The target was a YolD-like family protein from Paenibacillus, possibly a single domain of it. Its binding site ran from the end of a helix across several strands and the loops adjoining them.

Target sequence: MIRKVDKNLLKKVKCQVGNKSIVVRSKPQLSVVELQVIICAINKSIEDHSPLWLKVFYTNYDRVLHGIVMTADYQLQQIEFRNIRDQSEWVKIENILNII

The binder was an antibody Fv, with this starting sequence: VH: DVQLQESGPSLVKPSQTLSLTCSVTGDVDRKDVWSWIRKFPGNRLEYMGYVAAKGSTNYNPSLKSRISITRDTSKNQYYLDLNSVTTEDTATYYCANYTGGYWGQGTLVTVSA VL: DIVLTQSPATLSVTPGNSVSLSCRASQSIEEYLHWYQQKSHESPRLLIKAADELVSGIPSRFSGSGSGTDFTLSINSVETEDFGMYFCQQLYSFPATFGGGTKLEIK

Predicted structure:
Amino acid sequence: MIRKVDKNLLKKVKCQVGNKSIVVRSKPQLSVVELQVIICAINKSIEDHSPLWLKVFYTNYDRVLHGIVMTADYQLQQIEFRNIRDQSEWVKIENILNII
Amino acid sequence: DVQLQESGPSLVKPSQTLSLTCSVTGDVDRKDVWSWIRKFPGNRLEYMGYVAAKGSTNYNPSLKSRISITRDTSKNQYYLDLNSVTTEDTATYYCANYTGGYWGQGTLVTVSA
Amino acid sequence: DIVLTQSPATLSVTPGNSVSLSCRASQSIEEYLHWYQQKSHESPRLLIKAADELVSGIPSRFSGSGSGTDFTLSINSVETEDFGMYFCQQLYSFPATFGGGTKLEIK
Repeated sequence: MIRKVDKNLLKKVKCQVGNKSIVVRSKPQLSVVELQVIICAINKSIEDHSPLWLKVFYTNYDRVLHGIVMTADYQLQQIEFRNIRDQSEWVKIENILNII
Repeated sequence: DVQLQESGPSLVKPSQTLSLTCSVTGDVDRKDVWSWIRKFPGNRLEYMGYVAAKGSTNYNPSLKSRISITRDTSKNQYYLDLNSVTTEDTATYYCANYTGGYWGQGTLVTVSA
Repeated sequence: DIVLTQSPATLSVTPGNSVSLSCRASQSIEEYLHWYQQKSHESPRLLIKAADELVSGIPSRFSGSGSGTDFTLSINSVETEDFGMYFCQQLYSFPATFGGGTKLEIK
């Protein structure tokens, strides 16, 4: 069971540390429909292991991850993703912005 | 480890369907994704498409309605059908796993009247 | 489709010298680029994964670098067995297109 993303409204805020401005990225809010589309695509990919392109939120920038979903951890709400290096990495479902 | 071998006819007439088999032996990963790739005269490589573990496919748009890739999991065999071939489909055809670590030796298919 | 442009088309080298082969993408592909070697009458052989990871069993004289749009395959002290074709492939966007190749030949 995948939990819906909390409405954490950490917005882009301009901060200054010393002589530098720091821009803190915030995670875009996804609609219920957008989340359902992502969750359905992930569940289908878990079942058939077809290649998937994930747009994933990171603090500094979004990344496109390319690989296949090997398994899911429903307690931690994350998927084991085998990348093009044939190495596994765990991706939190809450950080997935889109299926490309 | 894993060995791949392509098989099928080496000569196909225009307008016919080119049909090839990829046989995979060894320590086969049941979750792996299998690709077909072809090399034209003049060393141009074209990625044709793949088939995933449960049969889902994706095809190069350049081949869209002409291509079909299927699998028989019980035999560890993967099939390429390319319909309505022309002489421009003359190439060496390879099967490979998705990430390119394993390739068959390739089979030359000539399309000629 | 993402276009990969390999240069030079042909590279002549005396064994023992070092070379660099270029692959340039028409748009950023991050690090999602593989390098292959193909000798005459053989199938392609994966050398480098994801721009810079040397495949197990490939000689350490091979290395890869780059990200985004500009990628380089380097061969330190070319050996006679290294002559042949070299291809790059992007795995960032479907279809996973290949470059046109660089032929490495004896000078």

All structures and binding effects described here were inferred by computation, and none was measured. Numbering is sequential along each chain and follows no antibody scheme, and binder residues are labelled heavy or light.

On the target, the helix supplied Lys44, Glu47 and Asp48, followed by a loop of His49, Ser50 and Pro51. The strands presented Trp53, Arg63 to His66, and Ile68, and another loop, carrying Ile84 and Arg85, led into Asp86 and Gln87. In the starting model, the heavy chain covered the stretch from Asp48 to Pro51, while the light chain lay against Trp53, Arg63, Val64 and Arg85. Both reached His66 and Ile84.

## Mutant 1: heavy p.Ala52His

When heavy p.Ala52His was put into the binder, predicted affinity for the target fell. Heavy Ala52, in CDR-H2, had rested against target Ser50, and with histidine there the complex could not be modelled with confidence. The likeliest reading was that an imidazole needed more room than this loop offered. The starting design remained the running best.

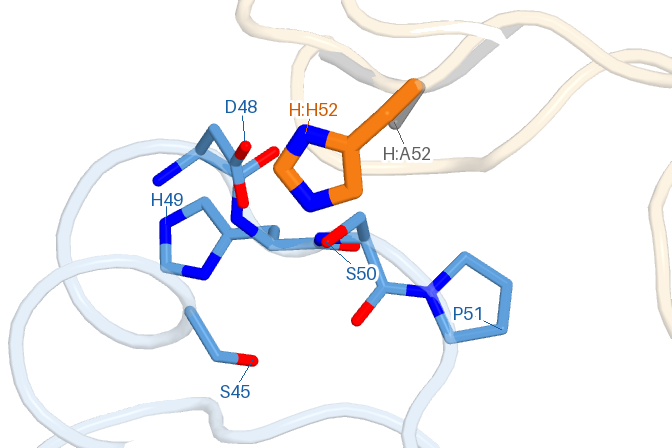
Heavy p.Ala52His laid onto the earlier design's pose, with the old side chain gray, the new one orange, and target Ser45, Asp48, His49, Ser50 and Pro51 blue. Throughout, dashed lines are the polar contacts of just the one model drawn; only those that persist from model to model count as bonds in the text.

## Mutant 2: light p.Glu30Phe

The light p.Glu30Phe mutant was compared with the running best, and its predicted binding was judged about equivalent. Light Glu30, in CDR-L1, had hydrogen-bonded to the backbone of target Val64. No reliable placement emerged for the mutant, so the contacts could not explain why trading a carboxylate for an aromatic ring mattered so little. The glutamate was kept.

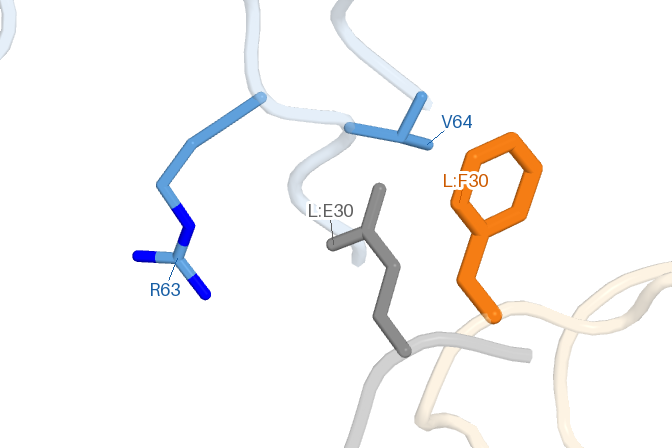
Light p.Glu30Phe beside target Arg63 and Val64.

## Mutant 3: heavy p.Lys31Leu/p.Ala52Tyr

Heavy p.Lys31Leu/p.Ala52Tyr was predicted to make a poorer binder than the running best. Heavy Lys31, in CDR-H1, had lain against target His49 and Met70 and hydrogen-bonded to the Met70 backbone, while heavy Ala52 met target Ser50. The new binding geometry was uncertain. A leucine side chain cannot donate a hydrogen bond, and tyrosine may have crowded the loop, but the cost could not be divided between them. Neither was retained.

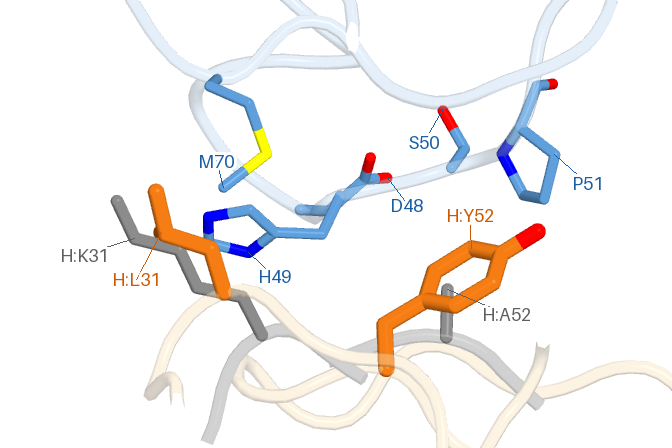
Heavy p.Lys31Leu/p.Ala52Tyr with target Asp48, His49, Ser50, Pro51 and Met70.

## Mutant 4: light p.Ala96Leu

In the light p.Ala96Leu mutant, the modelled association with the target was stronger than in the running best. Neither alanine nor leucine at this CDR-L3 position touched the target consistently, so direct contacts did not account for the gain. This part of CDR-L3 commonly lies where the two variable domains meet, and a larger hydrophobic side chain might have steadied them, though that was conjecture. The mutant became the running best.

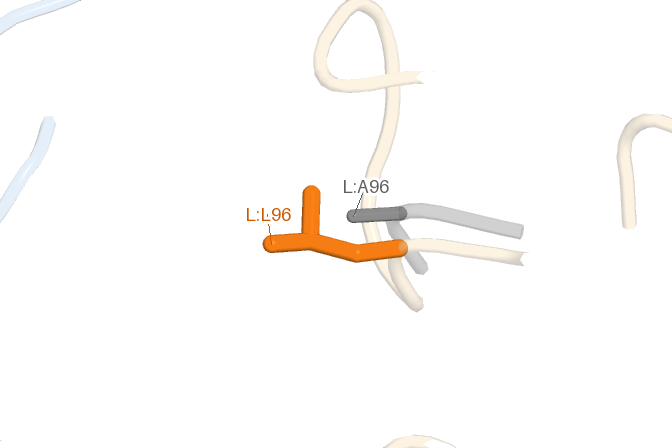
Light p.Ala96Leu, with no target residue near enough to be drawn.

## Mutant 5: heavy p.Tyr98Phe

Heavy p.Tyr98Phe came out of the computation as probably a much worse binder. Heavy Tyr98, in CDR-H3, had set its ring against target Pro51 and His66 and formed a hydrogen bond with His66. Phenylalanine lacks only the hydroxyl, yet the mutant had no well-defined binding mode. That suggested the hydroxyl was an important anchor, presumably through its bond to the histidine. The tyrosine stayed.

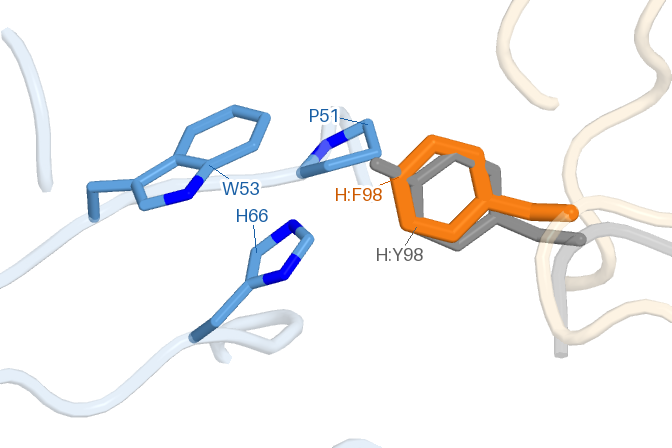
Heavy p.Tyr98Phe among target Pro51, Trp53 and His66.

## Mutant 6: heavy p.Ala52Leu/p.Thr99Val

With heavy p.Ala52Leu/p.Thr99Val in the binder, computed affinity fell steeply. Heavy Ala52 had touched target Ser50, and heavy Thr99, in CDR-H3, had nestled against target Ile84 and Asp86, hydrogen-bonding to the latter. The mutant's contacts could not be established. Valine has nearly the shape of threonine but would offer the aspartate a methyl in place of a hydroxyl, while leucine again added bulk at heavy position 52. Either could have done the damage, and both were dropped.

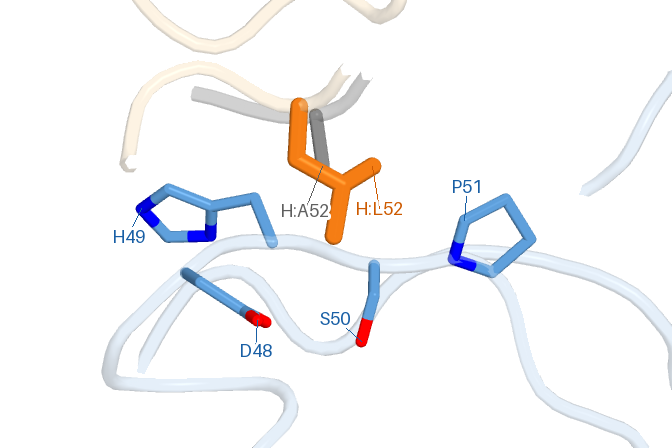
Heavy p.Ala52Leu superposed on the earlier design's pose, near target Asp48, His49, Ser50 and Pro51.

## Mutant 7: heavy p.Val33Gly

Set against the running best, heavy p.Val33Gly was judged far worse in predicted binding. Heavy Val33, in CDR-H1, had pressed on the ring of target Pro51, and the glycine mutant gave no trustworthy model of the complex. Removing the side chain probably left the proline's nonpolar surface poorly covered, and it may also have loosened the CDR. Valine was retained.

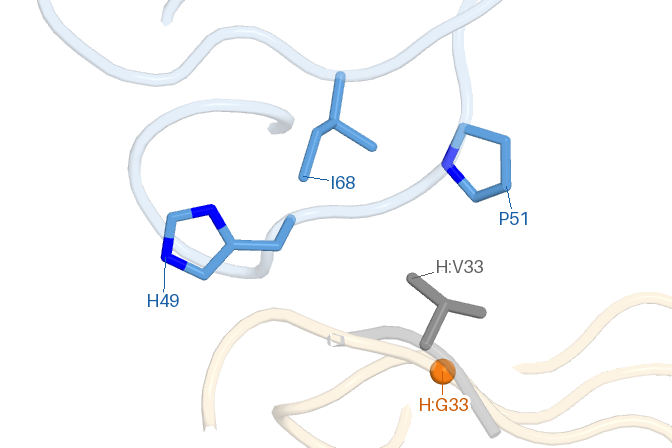
Heavy p.Val33Gly with target His49, Pro51 and Ile68.

## Mutant 8: heavy p.Tyr98Trp

Heavy p.Tyr98Trp was expected to give a poorer binder than the running best. The indole still met target Pro51 and His66 and spread onto Gly67, Ile68 and Ile84, but the tyrosine's hydrogen bond to His66 was gone. Target Asp86 also lost its hydrogen bond and packing with heavy Thr99, and its salt bridge with light Lys49.

The broader packing may explain why tryptophan fared less badly than phenylalanine, but it apparently could not replace those polar interactions. The running best was unchanged.

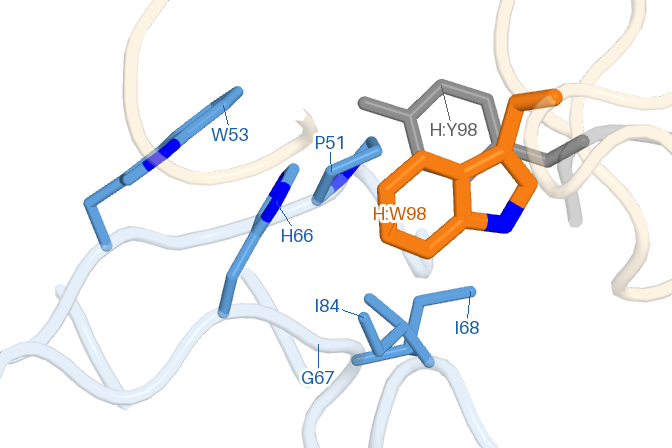
Heavy p.Tyr98Trp among target Pro51, Trp53, His66, Gly67, Ile68 and Ile84.

## Mutant 9: light p.Leu91Tyr

In the light p.Leu91Tyr mutant, predicted binding was far weaker than in the running best. Light Leu91, in CDR-L3, had leaned on target Ile84 while its backbone hydrogen-bonded to target His66. The mutant could not be positioned reliably. Leucine against isoleucine is a good aliphatic match, and a longer, rigid phenol may have spoiled that fit and displaced the backbone too. The mutation was discarded.

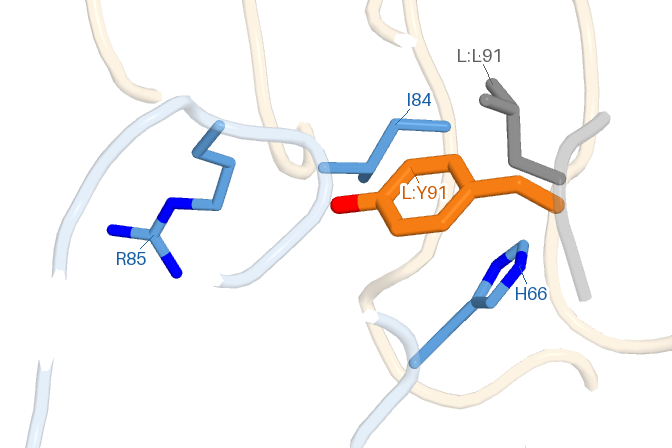
Light p.Leu91Tyr beside target His66, Ile84 and Arg85.

## Mutant 10: heavy p.Asp32Leu/light p.Glu53Thr

The prediction for heavy p.Asp32Leu/light p.Glu53Thr was that it probably bound better than the running best. Heavy Asp32, in CDR-H1, had only grazed target Arg82, and the leucine made no persistent contact. Light Glu53, in CDR-L2, had formed a salt bridge with target Arg85; threonine hydrogen-bonded to that arginine instead and remained packed against it.

Elsewhere, light Glu31 gained a salt bridge to target Arg85, and light Tyr32 a hydrogen bond to target Arg63. Heavy Asp29 lost its salt bridge to target Arg82, and heavy Lys31 and Ala53 ceased to pack against target Met70 and His49, respectively. The interface seemed to have shifted toward the light chain, but neither mutation could be credited alone. Both were carried forward.

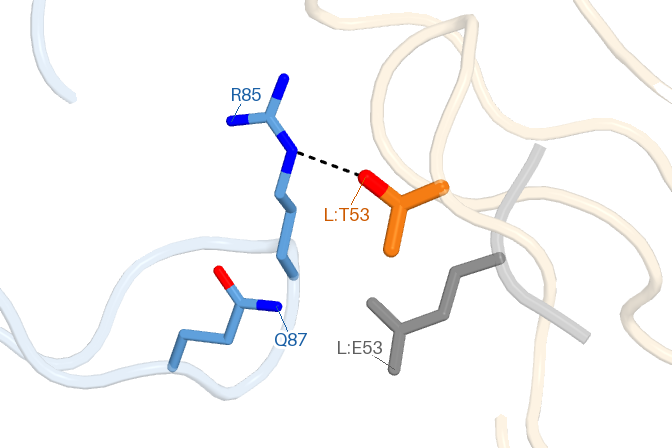
Light p.Glu53Thr with target Arg85 and Gln87.

## Mutant 11: heavy p.Val33Ser/light p.Thr53His

When heavy p.Val33Ser/light p.Thr53His went into the binder, predicted affinity dropped sharply. Heavy Ser33 still touched target Pro51, as valine had, but light His53 merely brushed target Arg85, giving up the threonine's hydrogen bond and close packing. Heavy Thr99 came away from target Asp86, and light Tyr32 lost its hydrogen bond to target Arg63 while gaining contact with His66.

A small polar serine is a poor partner for a proline ring, which would agree with the glycine result, but the looser hold on target Arg85 could have mattered as much. Neither mutation was kept.

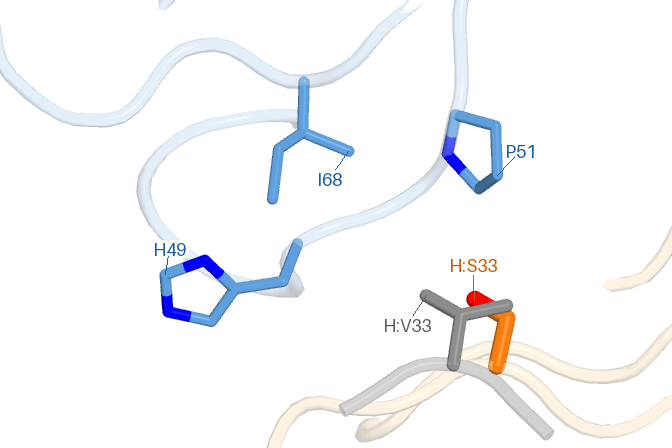
Heavy p.Val33Ser near target His49, Pro51 and Ile68.

## Mutant 12: heavy p.Ser56Tyr

The heavy p.Ser56Tyr mutant was weighed against the running best, and its computed binding was worse. Heavy Ser56, in CDR-H2, had hydrogen-bonded to target Asp48. Tyrosine lay against target Ser50 instead, and heavy Ala53 gained packing with target Asp48. Although tyrosine also has a hydroxyl, it probably held it too far out to stand in for the serine's. The serine stayed.

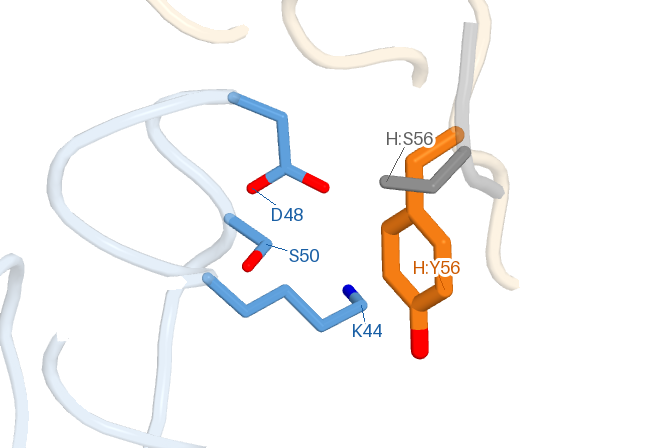
Heavy p.Ser56Tyr with target Lys44, Asp48 and Ser50.

## Mutant 13: light p.Tyr92Gln

Light p.Tyr92Gln was modelled as a likely poorer binder than the running best. At this CDR-L3 position, glutamine preserved both the backbone hydrogen bond to target Trp53 and the packing against target Val64. The losses lay at target Arg63, which no longer formed a salt bridge with light Glu30 or a hydrogen bond with light Tyr32. The aromatic ring may therefore have helped to brace the neighbouring CDR-L1. The mutation was not carried forward.

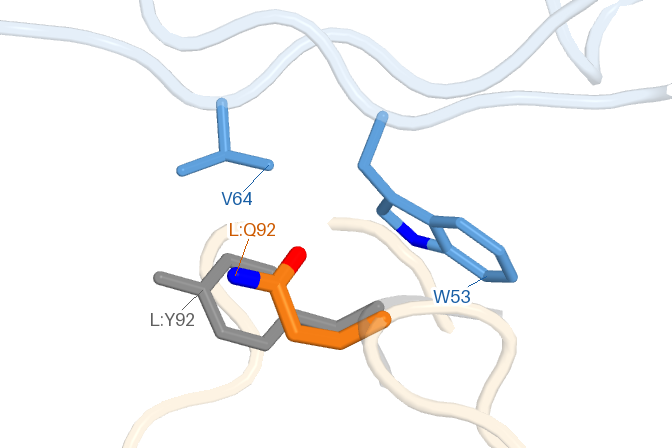
Light p.Tyr92Gln beside target Trp53 and Val64.

## Mutant 14: heavy p.Ser56Met

In the heavy p.Ser56Met mutant, the predicted hold on the target was weaker than in the running best. Like tyrosine, methionine exchanged the serine's hydrogen bond to target Asp48 for contact with Ser50. Light Tyr32 also lost its hydrogen bond to target Arg63. With both an aromatic and a flexible side chain falling short, the position appeared to favor a short hydrogen-bond donor, and serine was again retained.

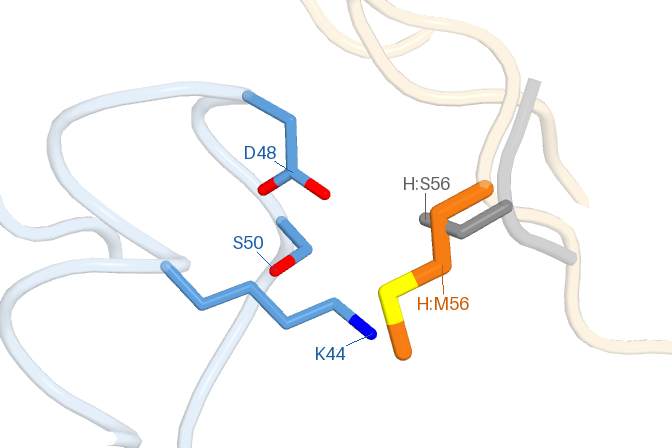
Heavy p.Ser56Met near target Lys44, Asp48 and Ser50.

## Mutant 15: heavy p.Ala53Tyr

Heavy p.Ala53Tyr came out of the computation as probably a better binder. Heavy Ala53, in CDR-H2, had made a main-chain hydrogen bond with the backbone of target Asp48, and tyrosine kept it, as a bond between backbones would allow. No new contact appeared to explain the improvement. The ring might have stabilised the CDR's conformation, but nothing showed this directly. The mutation was kept.

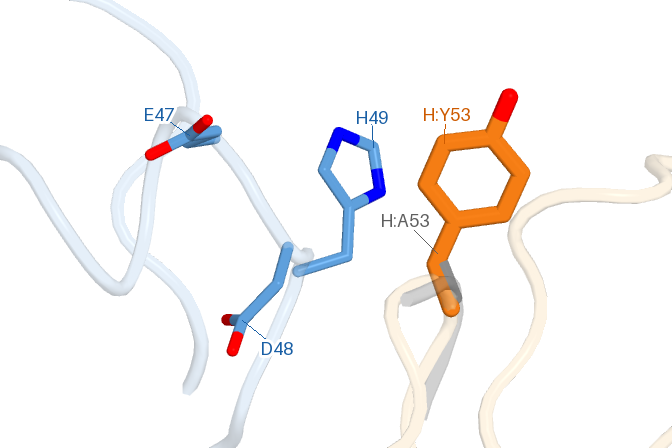
Heavy p.Ala53Tyr with target Glu47, Asp48 and His49.

## The resulting design

The overall best was mutant 15, which carried heavy p.Asp32Leu/p.Ala53Tyr and light p.Glu53Thr/p.Ala96Leu. It was predicted to bind far better than the starting design, and its interface was modelled with confidence.

Final sequence: VH: DVQLQESGPSLVKPSQTLSLTCSVTGDVDRKLVWSWIRKFPGNRLEYMGYVAYKGSTNYNPSLKSRISITRDTSKNQYYLDLNSVTTEDTATYYCANYTGGYWGQGTLVTVSA VL: DIVLTQSPATLSVTPGNSVSLSCRASQSIEEYLHWYQQKSHESPRLLIKAADTLVSGIPSRFSGSGSGTDFTLSINSVETEDFGMYFCQQLYSFPLTFGGGTKLEIK

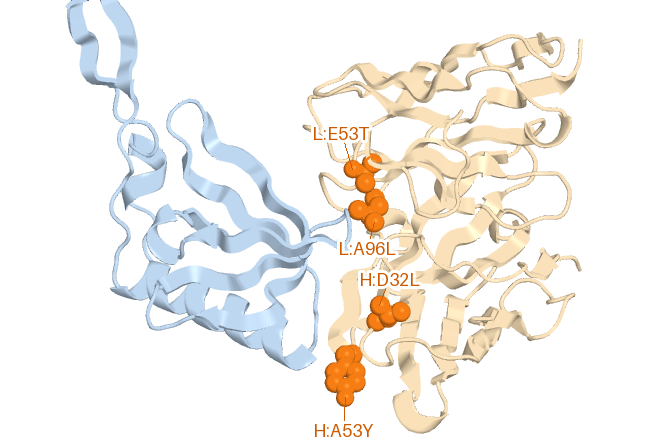
The whole final complex, with the target pale blue, the binder pale orange, and side chains that differ from the start as orange spheres.

At the centre of the site, the predictions favored snug nonpolar packing combined with well-placed hydroxyls. That meant valine at heavy 33 against target Pro51, leucine at light 91 against target Ile84, and tyrosine at heavy 98 bonded to target His66. Threonine at heavy 99 appeared to suit target Asp86, although it was never changed alone. Along the helix end and its loop, the preference was for alanine at heavy 52 and serine at heavy 56, with room for tyrosine at heavy 53.

Around target Arg63 and Arg85, the favored design offered acidic and hydrogen-bonding partners in light Glu30, Glu31, Asp52 and Thr53, with light Tyr92 possibly providing support. Not every acid seemed necessary: light Glu30 was replaced in the starting design with little predicted effect, and light Glu53 gave way to threonine in an improvement shared with heavy Leu32. Leucine was also favored at light 96, so positions without steady target contact deserved attention too. The predictions argued against added bulk at heavy 52 or light 91, a smaller side chain at heavy 33, and trading the hydrogen bonds at heavy 56 or heavy 98 for more hydrophobic surface.